Changing a nanobody against 4a-hydroxytetrahydrobiopterin dehydratase

The target was 4a-hydroxytetrahydrobiopterin dehydratase from Pseudomonadota, with this sequence: MADMPAGWEARGKPPTLFRRFAFGGYGETRAFLDALAALSEETGIHPQNINFGTTYANVTLEAADGVSLNEADTEFARRIDALAEGR

The starting nanobody, numbered sequentially rather than by an antibody scheme, was: EVQLVESGGGLVQPGGSLTLSCAASGFTFSDFEMAWYRQAPGKKRELVAGIARSGTTRYADSVKGRFTISRDNAKNSVYLQMNSLRAEDTAVYYCAAFGIDYDRGRWSKYWGQGTLVTVSS

In silico complex, binder last:
């Protein structure tokens, strides 16, 4: 089992990782989302779901193999966490 | 309201060439990366080629040097030039779009209906 990154919840079947990110305003929320889009382009890994508003983004990641969460899944989650730091 | 419409599929001889096109509507095309995927019978869908919002391209190893992806943001279109076609390239080819849809408030993945490419003598 991969280590669970802080702030993320494992949910569902097949398993997913979920985290809600909160921001002070739309500018910060938009900047986070633009950075996440760039990360997805770089890695080829796309979140299963993102929903956002002016001050938040809810991010859901599915297991890459469709069966269980592994180190690639948790590493991607940690990279997303880094995008949110200082925002 | 979102549409990805592929065209250009068909029957072609080995060694031949084919150009696929995909016309997009109903979302802000320039905010999305675009890709071509393919699926042969009994196999998983696989990435063939992708093109970032910036125009940076990526290719599956099996098609490097033979296929070229391009995009035209003014025409909301993405293309796949396929050269030196082989029997193993036979598949349904799908246009895909991935990105943040700021108008809808979510990450979105859009797919076309697919176009069949058959490489056979």

All structures here were computed, and every shift in binding reflects how a prediction model rated that variant's interface, with nothing measured.

The first trial made R58Y and R106D in the nanobody, and computed binding went down sharply. Arg58 in CDR2 had only grazed the target's Gly44, and Arg106 in CDR3 had brushed its Ile50, Asn51 and Phe52. The variant could not be placed reliably on the target, which such light contacts did not explain. The starting sequence remained the working design.

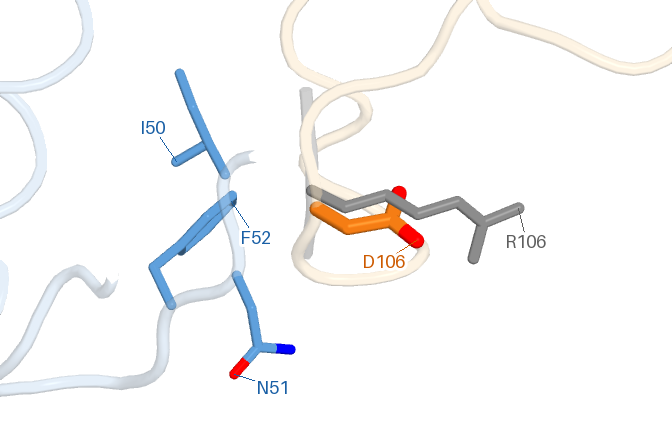
R106D beside target Ile50, Asn51 and Phe52, with the old side chain gray, the new one orange and target residues blue. The close-ups each come from a single predicted structure, whose polar contacts are dashed; the description keeps to bonds found in a majority of the models.

R53K, Y102W and W107F together also sent computed binding far down. The binder's Arg53 had formed a salt bridge with target Glu41, its Tyr102 had hydrogen bonded to target Arg30 and Asp34, and its Trp107 had rested against target His46 and Ile50. With all these disturbed and no dependable complex to inspect, no single change could be blamed, and none was kept.

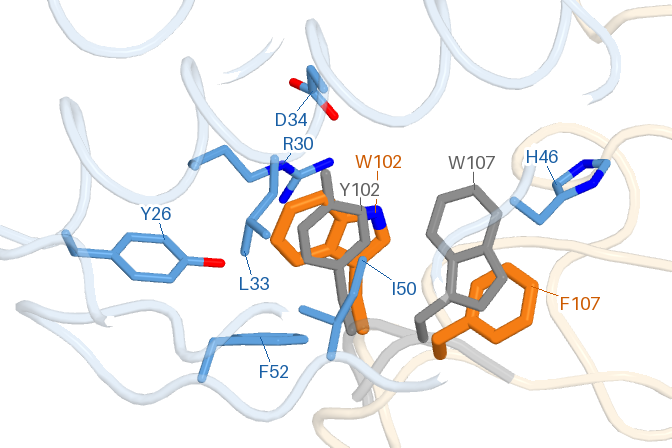
Y102W and W107F among target Arg30, Leu33, Asp34, His46, Ile50 and Phe52.

With A52S, T56I and K109R, computed binding held steady. Ser52 in CDR2 sat against the target's Glu41 as alanine had, suggesting room for a small hydroxyl group. Binder positions 56 and 109 had no lasting contact before or after. The working design stayed as it was.

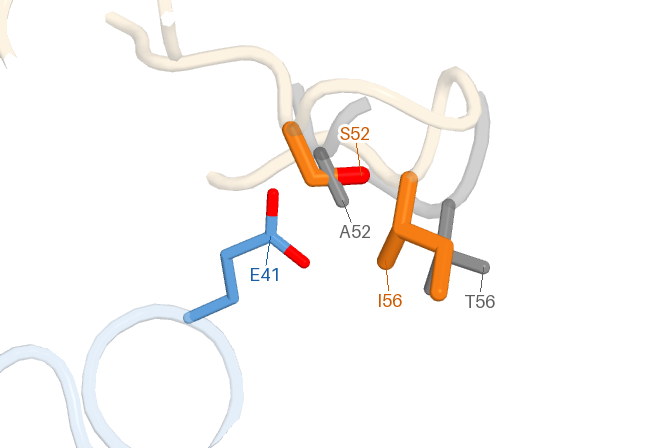
A52S and T56I, shown with target Glu41.

Next came S54G and G105M, and computed binding went up. Gly105 in CDR3 had offered only a backbone hydrogen bond to the target's Phe52. Methionine kept that bond and laid its flexible, nonpolar side chain against target Phe52 and Gly53. That added packing seemed the likelier cause, since binder position 54 made no steady contact, although the changes were not tested separately. Both entered the working design.

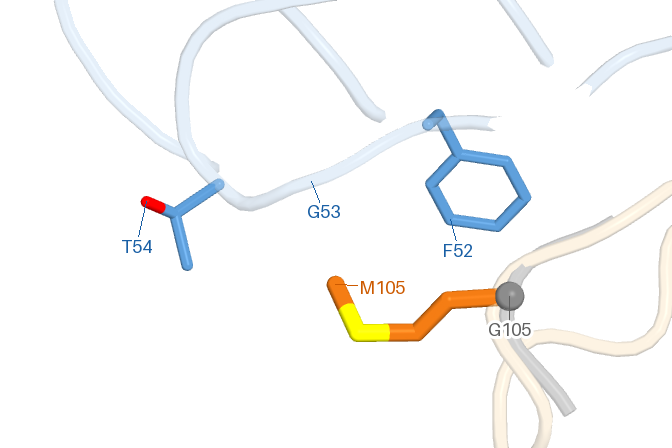
G105M next to target Phe52, Gly53 and Thr54.

E33T with D101S brought computed binding down steeply. Glu33 in CDR1 had leaned on the target's Glu41 and His46 and hydrogen bonded to the histidine. The shorter threonine bonded to Glu41 instead, so losing His46 may have cost more than was gained by separating two negative charges. Binder residue 101 only skimmed target Phe52 in either form. The pair was dropped.

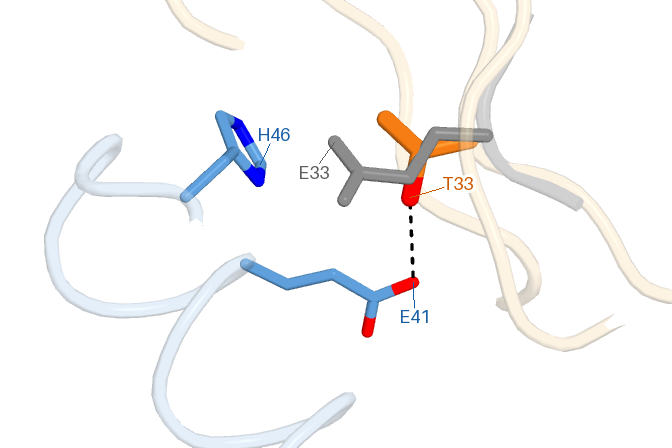
E33T near target Glu41 and His46.

After F32Y and M105G, computed binding was much lower, and both were set aside. Binder residue 32 made no steady contact with either ring. Restoring glycine at 105 preserved the backbone bond to target Phe52 but removed the packing against Phe52 and Gly53, supporting the idea that the methionine side chain mattered.

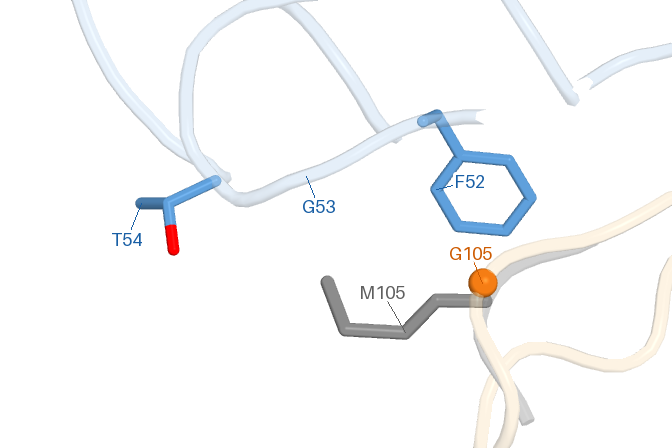
M105G alongside target Phe52, Gly53 and Thr54.

I100L and R106L, both in CDR3, took computed binding down. Leu100 kept isoleucine's contacts with the target's Leu33 and Phe52 and also reached Ile50, while Leu106 stayed as peripheral as arginine had been. The binder's Tyr102 even gained a hydrogen bond to target Arg30. The contacts did not account for the decline, and neither leucine was retained.

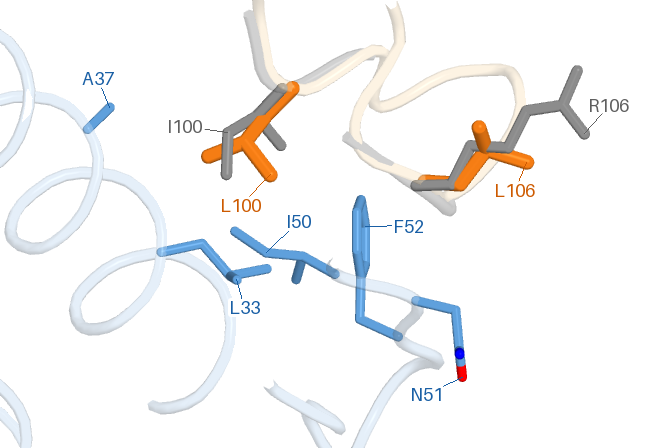
I100L and R106L with target Leu33, Ala37, Ile50, Asn51 and Phe52.

D31F and Y102F left computed binding about level. Without its hydroxyl, binder residue 102 lost its hydrogen bonds to the target's Asp34, but the ring still lay against Arg30, Leu33 and Phe52. This suggested that the ring mattered more than the hydroxyl. Binder Phe31 merely grazed target Arg30, as aspartate had. Neither change was adopted.

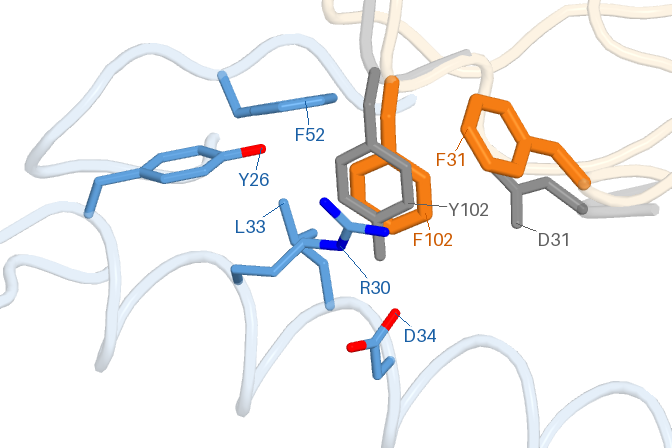
Y102F and D31F near target Tyr26, Arg30, Leu33, Asp34 and Phe52.

The CDR2 changes R53E and R58N drove computed binding far down and were discarded. No trustworthy placement emerged, so only the old contacts offered clues. Binder Arg58 had hardly met the target, whereas Arg53 had paired with its Glu41. A glutamate at 53 would plausibly have turned that attraction into repulsion.

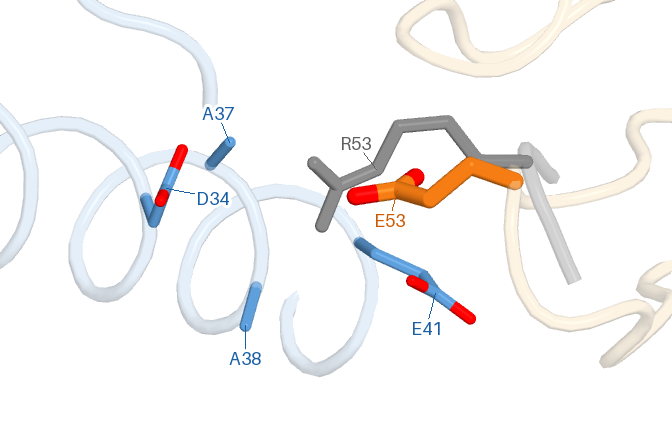
R53E with target Asp34, Ala37, Ala38 and Glu41.

When F32Y, Y102W and R106H were combined, computed binding went up. The larger Trp102 lay against Arg30 and Leu33 on the target's helix, giving up tyrosine's contacts with Asp34 and Phe52. Binder His106 only brushed target Phe52, and binder Tyr32 had no steady partner.

The wider interface shifted too. The binder's Arg53 gained a salt bridge to target Asp34 while losing its packing on Glu41, and its Arg58 and framework Lys44 bonded to the backbones of target Thr43 and Asp65, respectively. Binder Met105 and Trp107 lost their backbone bonds to the target's strand. The gain may have come from this resettling as a whole, and all three changes joined the working design.

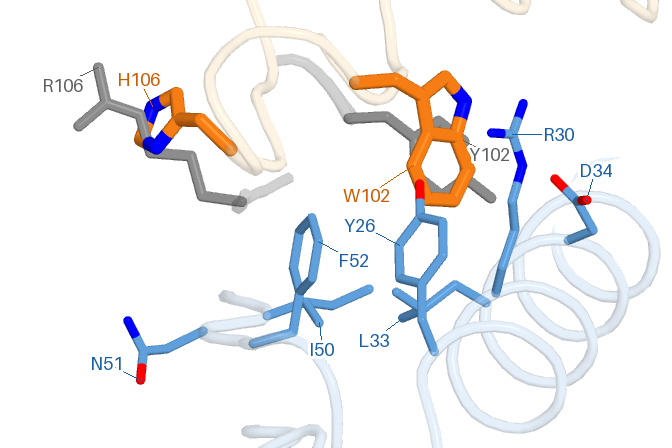
Y102W and R106H among target Arg30, Leu33, Asp34, Ile50, Asn51 and Phe52.

A52S, T56I and S108G made little difference to computed binding. Binder Ser52 again matched alanine's contact with target Glu41, and positions 56 and 108 stayed out of steady contact. Gains and losses elsewhere apparently balanced, with binder Trp107 reaching target Ser40, for example, while binder Lys44 released target Asp65. The working design was unchanged.

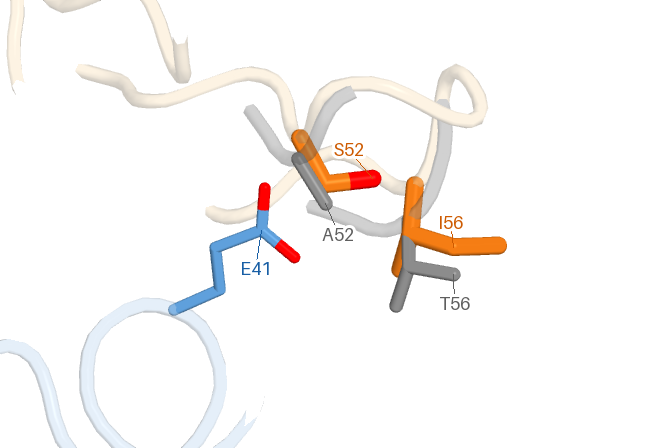
A52S and T56I in relation to target Glu41.

With R58Y and K109N, computed binding went down heavily. By now the binder's Arg58 was hydrogen bonding to the backbone of target Glu42 and Thr43, and its Lys109 to that of target Gln48. Tyr58 only rested on target Gly44, and Asn109 scarcely reached target Pro47 and Gln48. Long, positive side chains suit exposed backbone carbonyls, so either loss could have hurt. Both originals stayed.

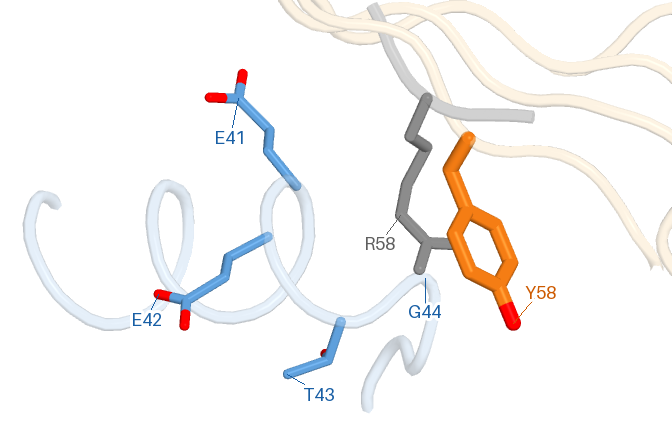
R58Y beside target Glu41, Glu42, Thr43 and Gly44.

E33S, W102Y and M105G produced a large fall in computed binding and were not kept. In the working design, Glu33 had bonded to target His46, Trp102 had covered target Arg30 and Leu33, and Met105 had spread across target Tyr26, Phe52, Gly53 and Thr54. Shrinking all three probably removed too much contact, but the variant's position was too uncertain to check.

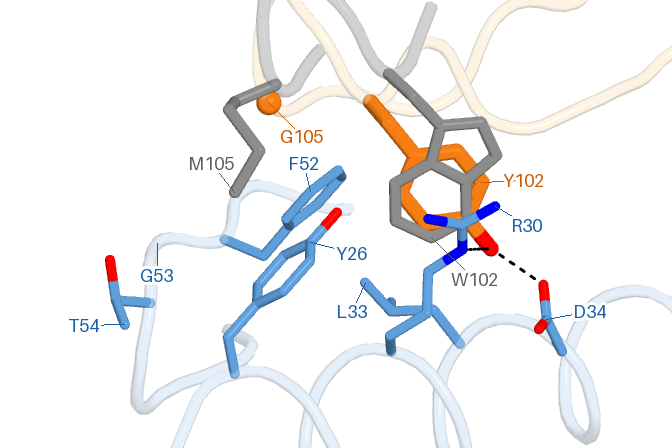
W102Y and M105G with target Tyr26, Arg30, Leu33, Phe52, Gly53 and Thr54.

A trial of R53K and W107E pushed computed binding far down. Binder Lys53 kept a backbone hydrogen bond with target Glu41 but, despite its charge, lost arginine's salt bridges to Asp34 and Glu41. Binder Glu107 bonded to the backbone of target Ile50 yet gave up tryptophan's contacts with Gln48 and Phe52. Arginine's reach, tryptophan's broad face or both seemed important, and both residues were left in place.

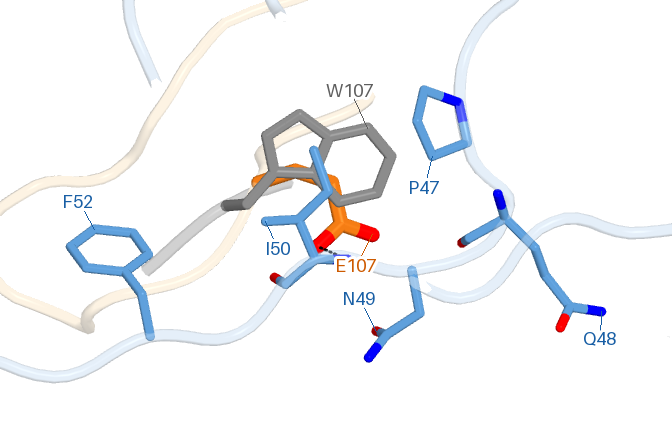
W107E along target Pro47, Gln48, Asn49, Ile50 and Phe52.

For E33A plus K109R, computed binding went down by a wide margin. Binder Ala33 still touched target Glu41 but no longer engaged His46. Binder Arg109 traded lysine's bond to the backbone of target Gln48 for a salt bridge with Glu62, and binder Arg53 lost its bridge to target Asp34. The missing histidine contact echoed E33T, though it was not isolated here either. Neither change went forward.

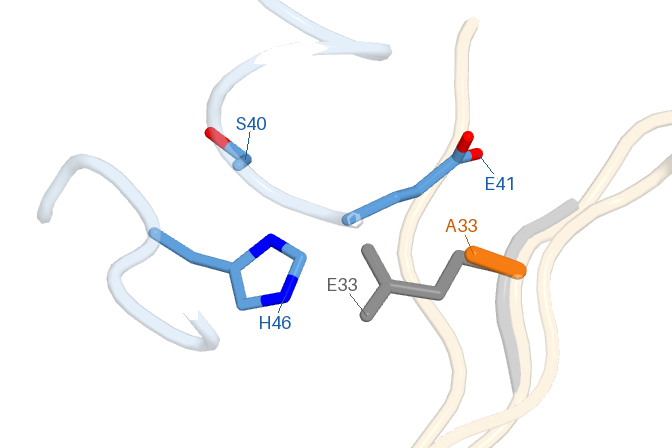
E33A near target Ser40, Glu41 and His46.

A52Y and I100V cut computed binding severely, leaving no credible bound arrangement, and were abandoned. The binder's Ala52 had sat directly against target Glu41, where serine had fitted but a tyrosine ring may not have. Valine at binder position 100 would also have had less reach toward target Leu33 and Phe52.

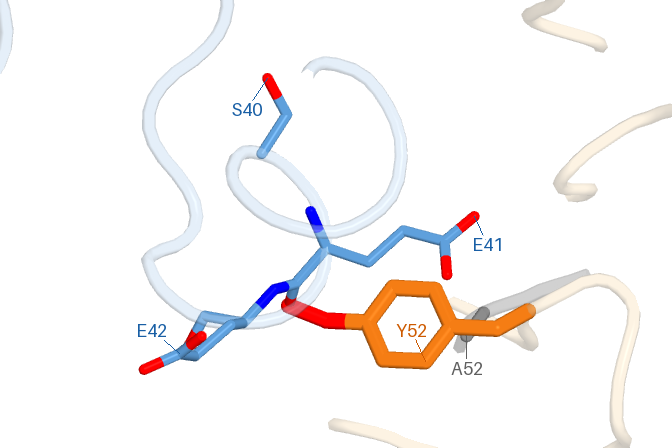
A52Y beside target Ser40, Glu41 and Glu42.

With R104K and S108G, computed binding went up, and both were carried into the working design. Neither CDR3 position touched the target steadily before or after, so the contacts gave no explanation. An effect on loop shape was possible, although S108G had earlier been part of a neutral trial.

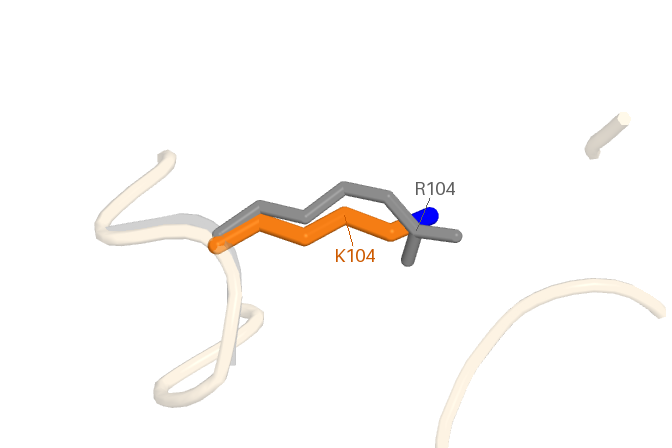
R104K, with no target residue close enough to be drawn.

E33Y and W102R moved computed binding far down and were left out. Binder Tyr33 lay against target Glu41 and His46 without glutamate's hydrogen bond to the histidine. Binder Arg102 gained a salt bridge to target Asp34, but lost the nonpolar contact with Leu33 and brought a positive charge close to Arg30. Either change could have outweighed the new bridge.

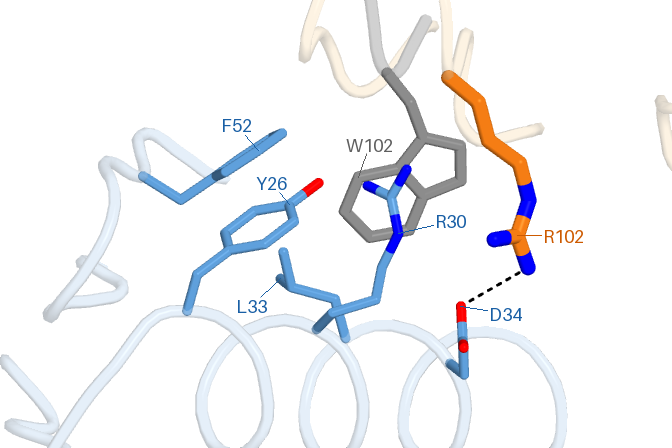
W102R among target Tyr26, Arg30, Leu33, Asp34 and Phe52.

The best design overall carried F32Y, S54G, Y102W, R104K, G105M, R106H and S108G, with a confidently modelled interface and computed binding far above that of the start. Its sequence was: EVQLVESGGGLVQPGGSLTLSCAASGFTFSDYEMAWYRQAPGKKRELVAGIARGGTTRYADSVKGRFTISRDNAKNSVYLQMNSLRAEDTAVYYCAAFGIDWDKMHWGKYWGQGTLVTVSS

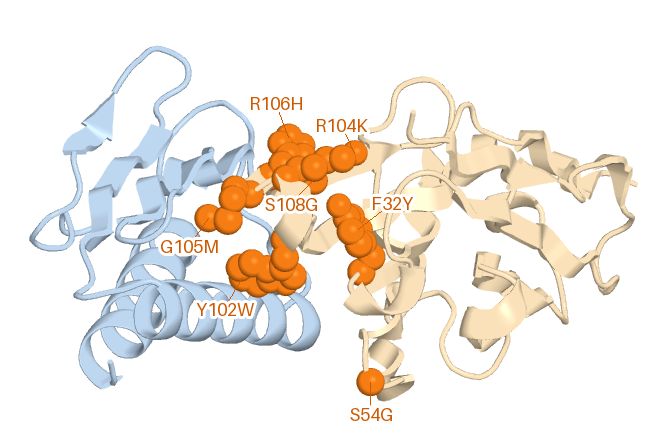
The whole final complex, with the target pale blue, the binder pale orange and side chains that differ from the start as orange spheres.

Taken together, the predictions favored a CDR3 that covered the target's helix and strand with large, mostly nonpolar side chains. That meant Ile100 against target Leu33 and Phe52, an aromatic ring at 102 against target Arg30 and Leu33, Met105 across target Tyr26 and Phe52 to Thr54, and Trp107 along target Pro47 to Ile50.

Around that patch they favored specific polar partners: Glu33 for target His46, Arg53 for target Asp34 and Glu41, Arg58 for the backbone of target Glu42 and Thr43, and Lys109 for that of target Pro47 and Gln48. Binder position 52 suited a small residue such as alanine or serine.

Because changes always came in groups, these preferences were inferences. The things to avoid in the binder appeared to be replacing Glu33, Arg53 or Arg58, crowding position 52, stripping 105 back to glycine, and exchanging the rings at 102 or 107 for charged side chains, even when the exchange offered a new hydrogen bond or salt bridge.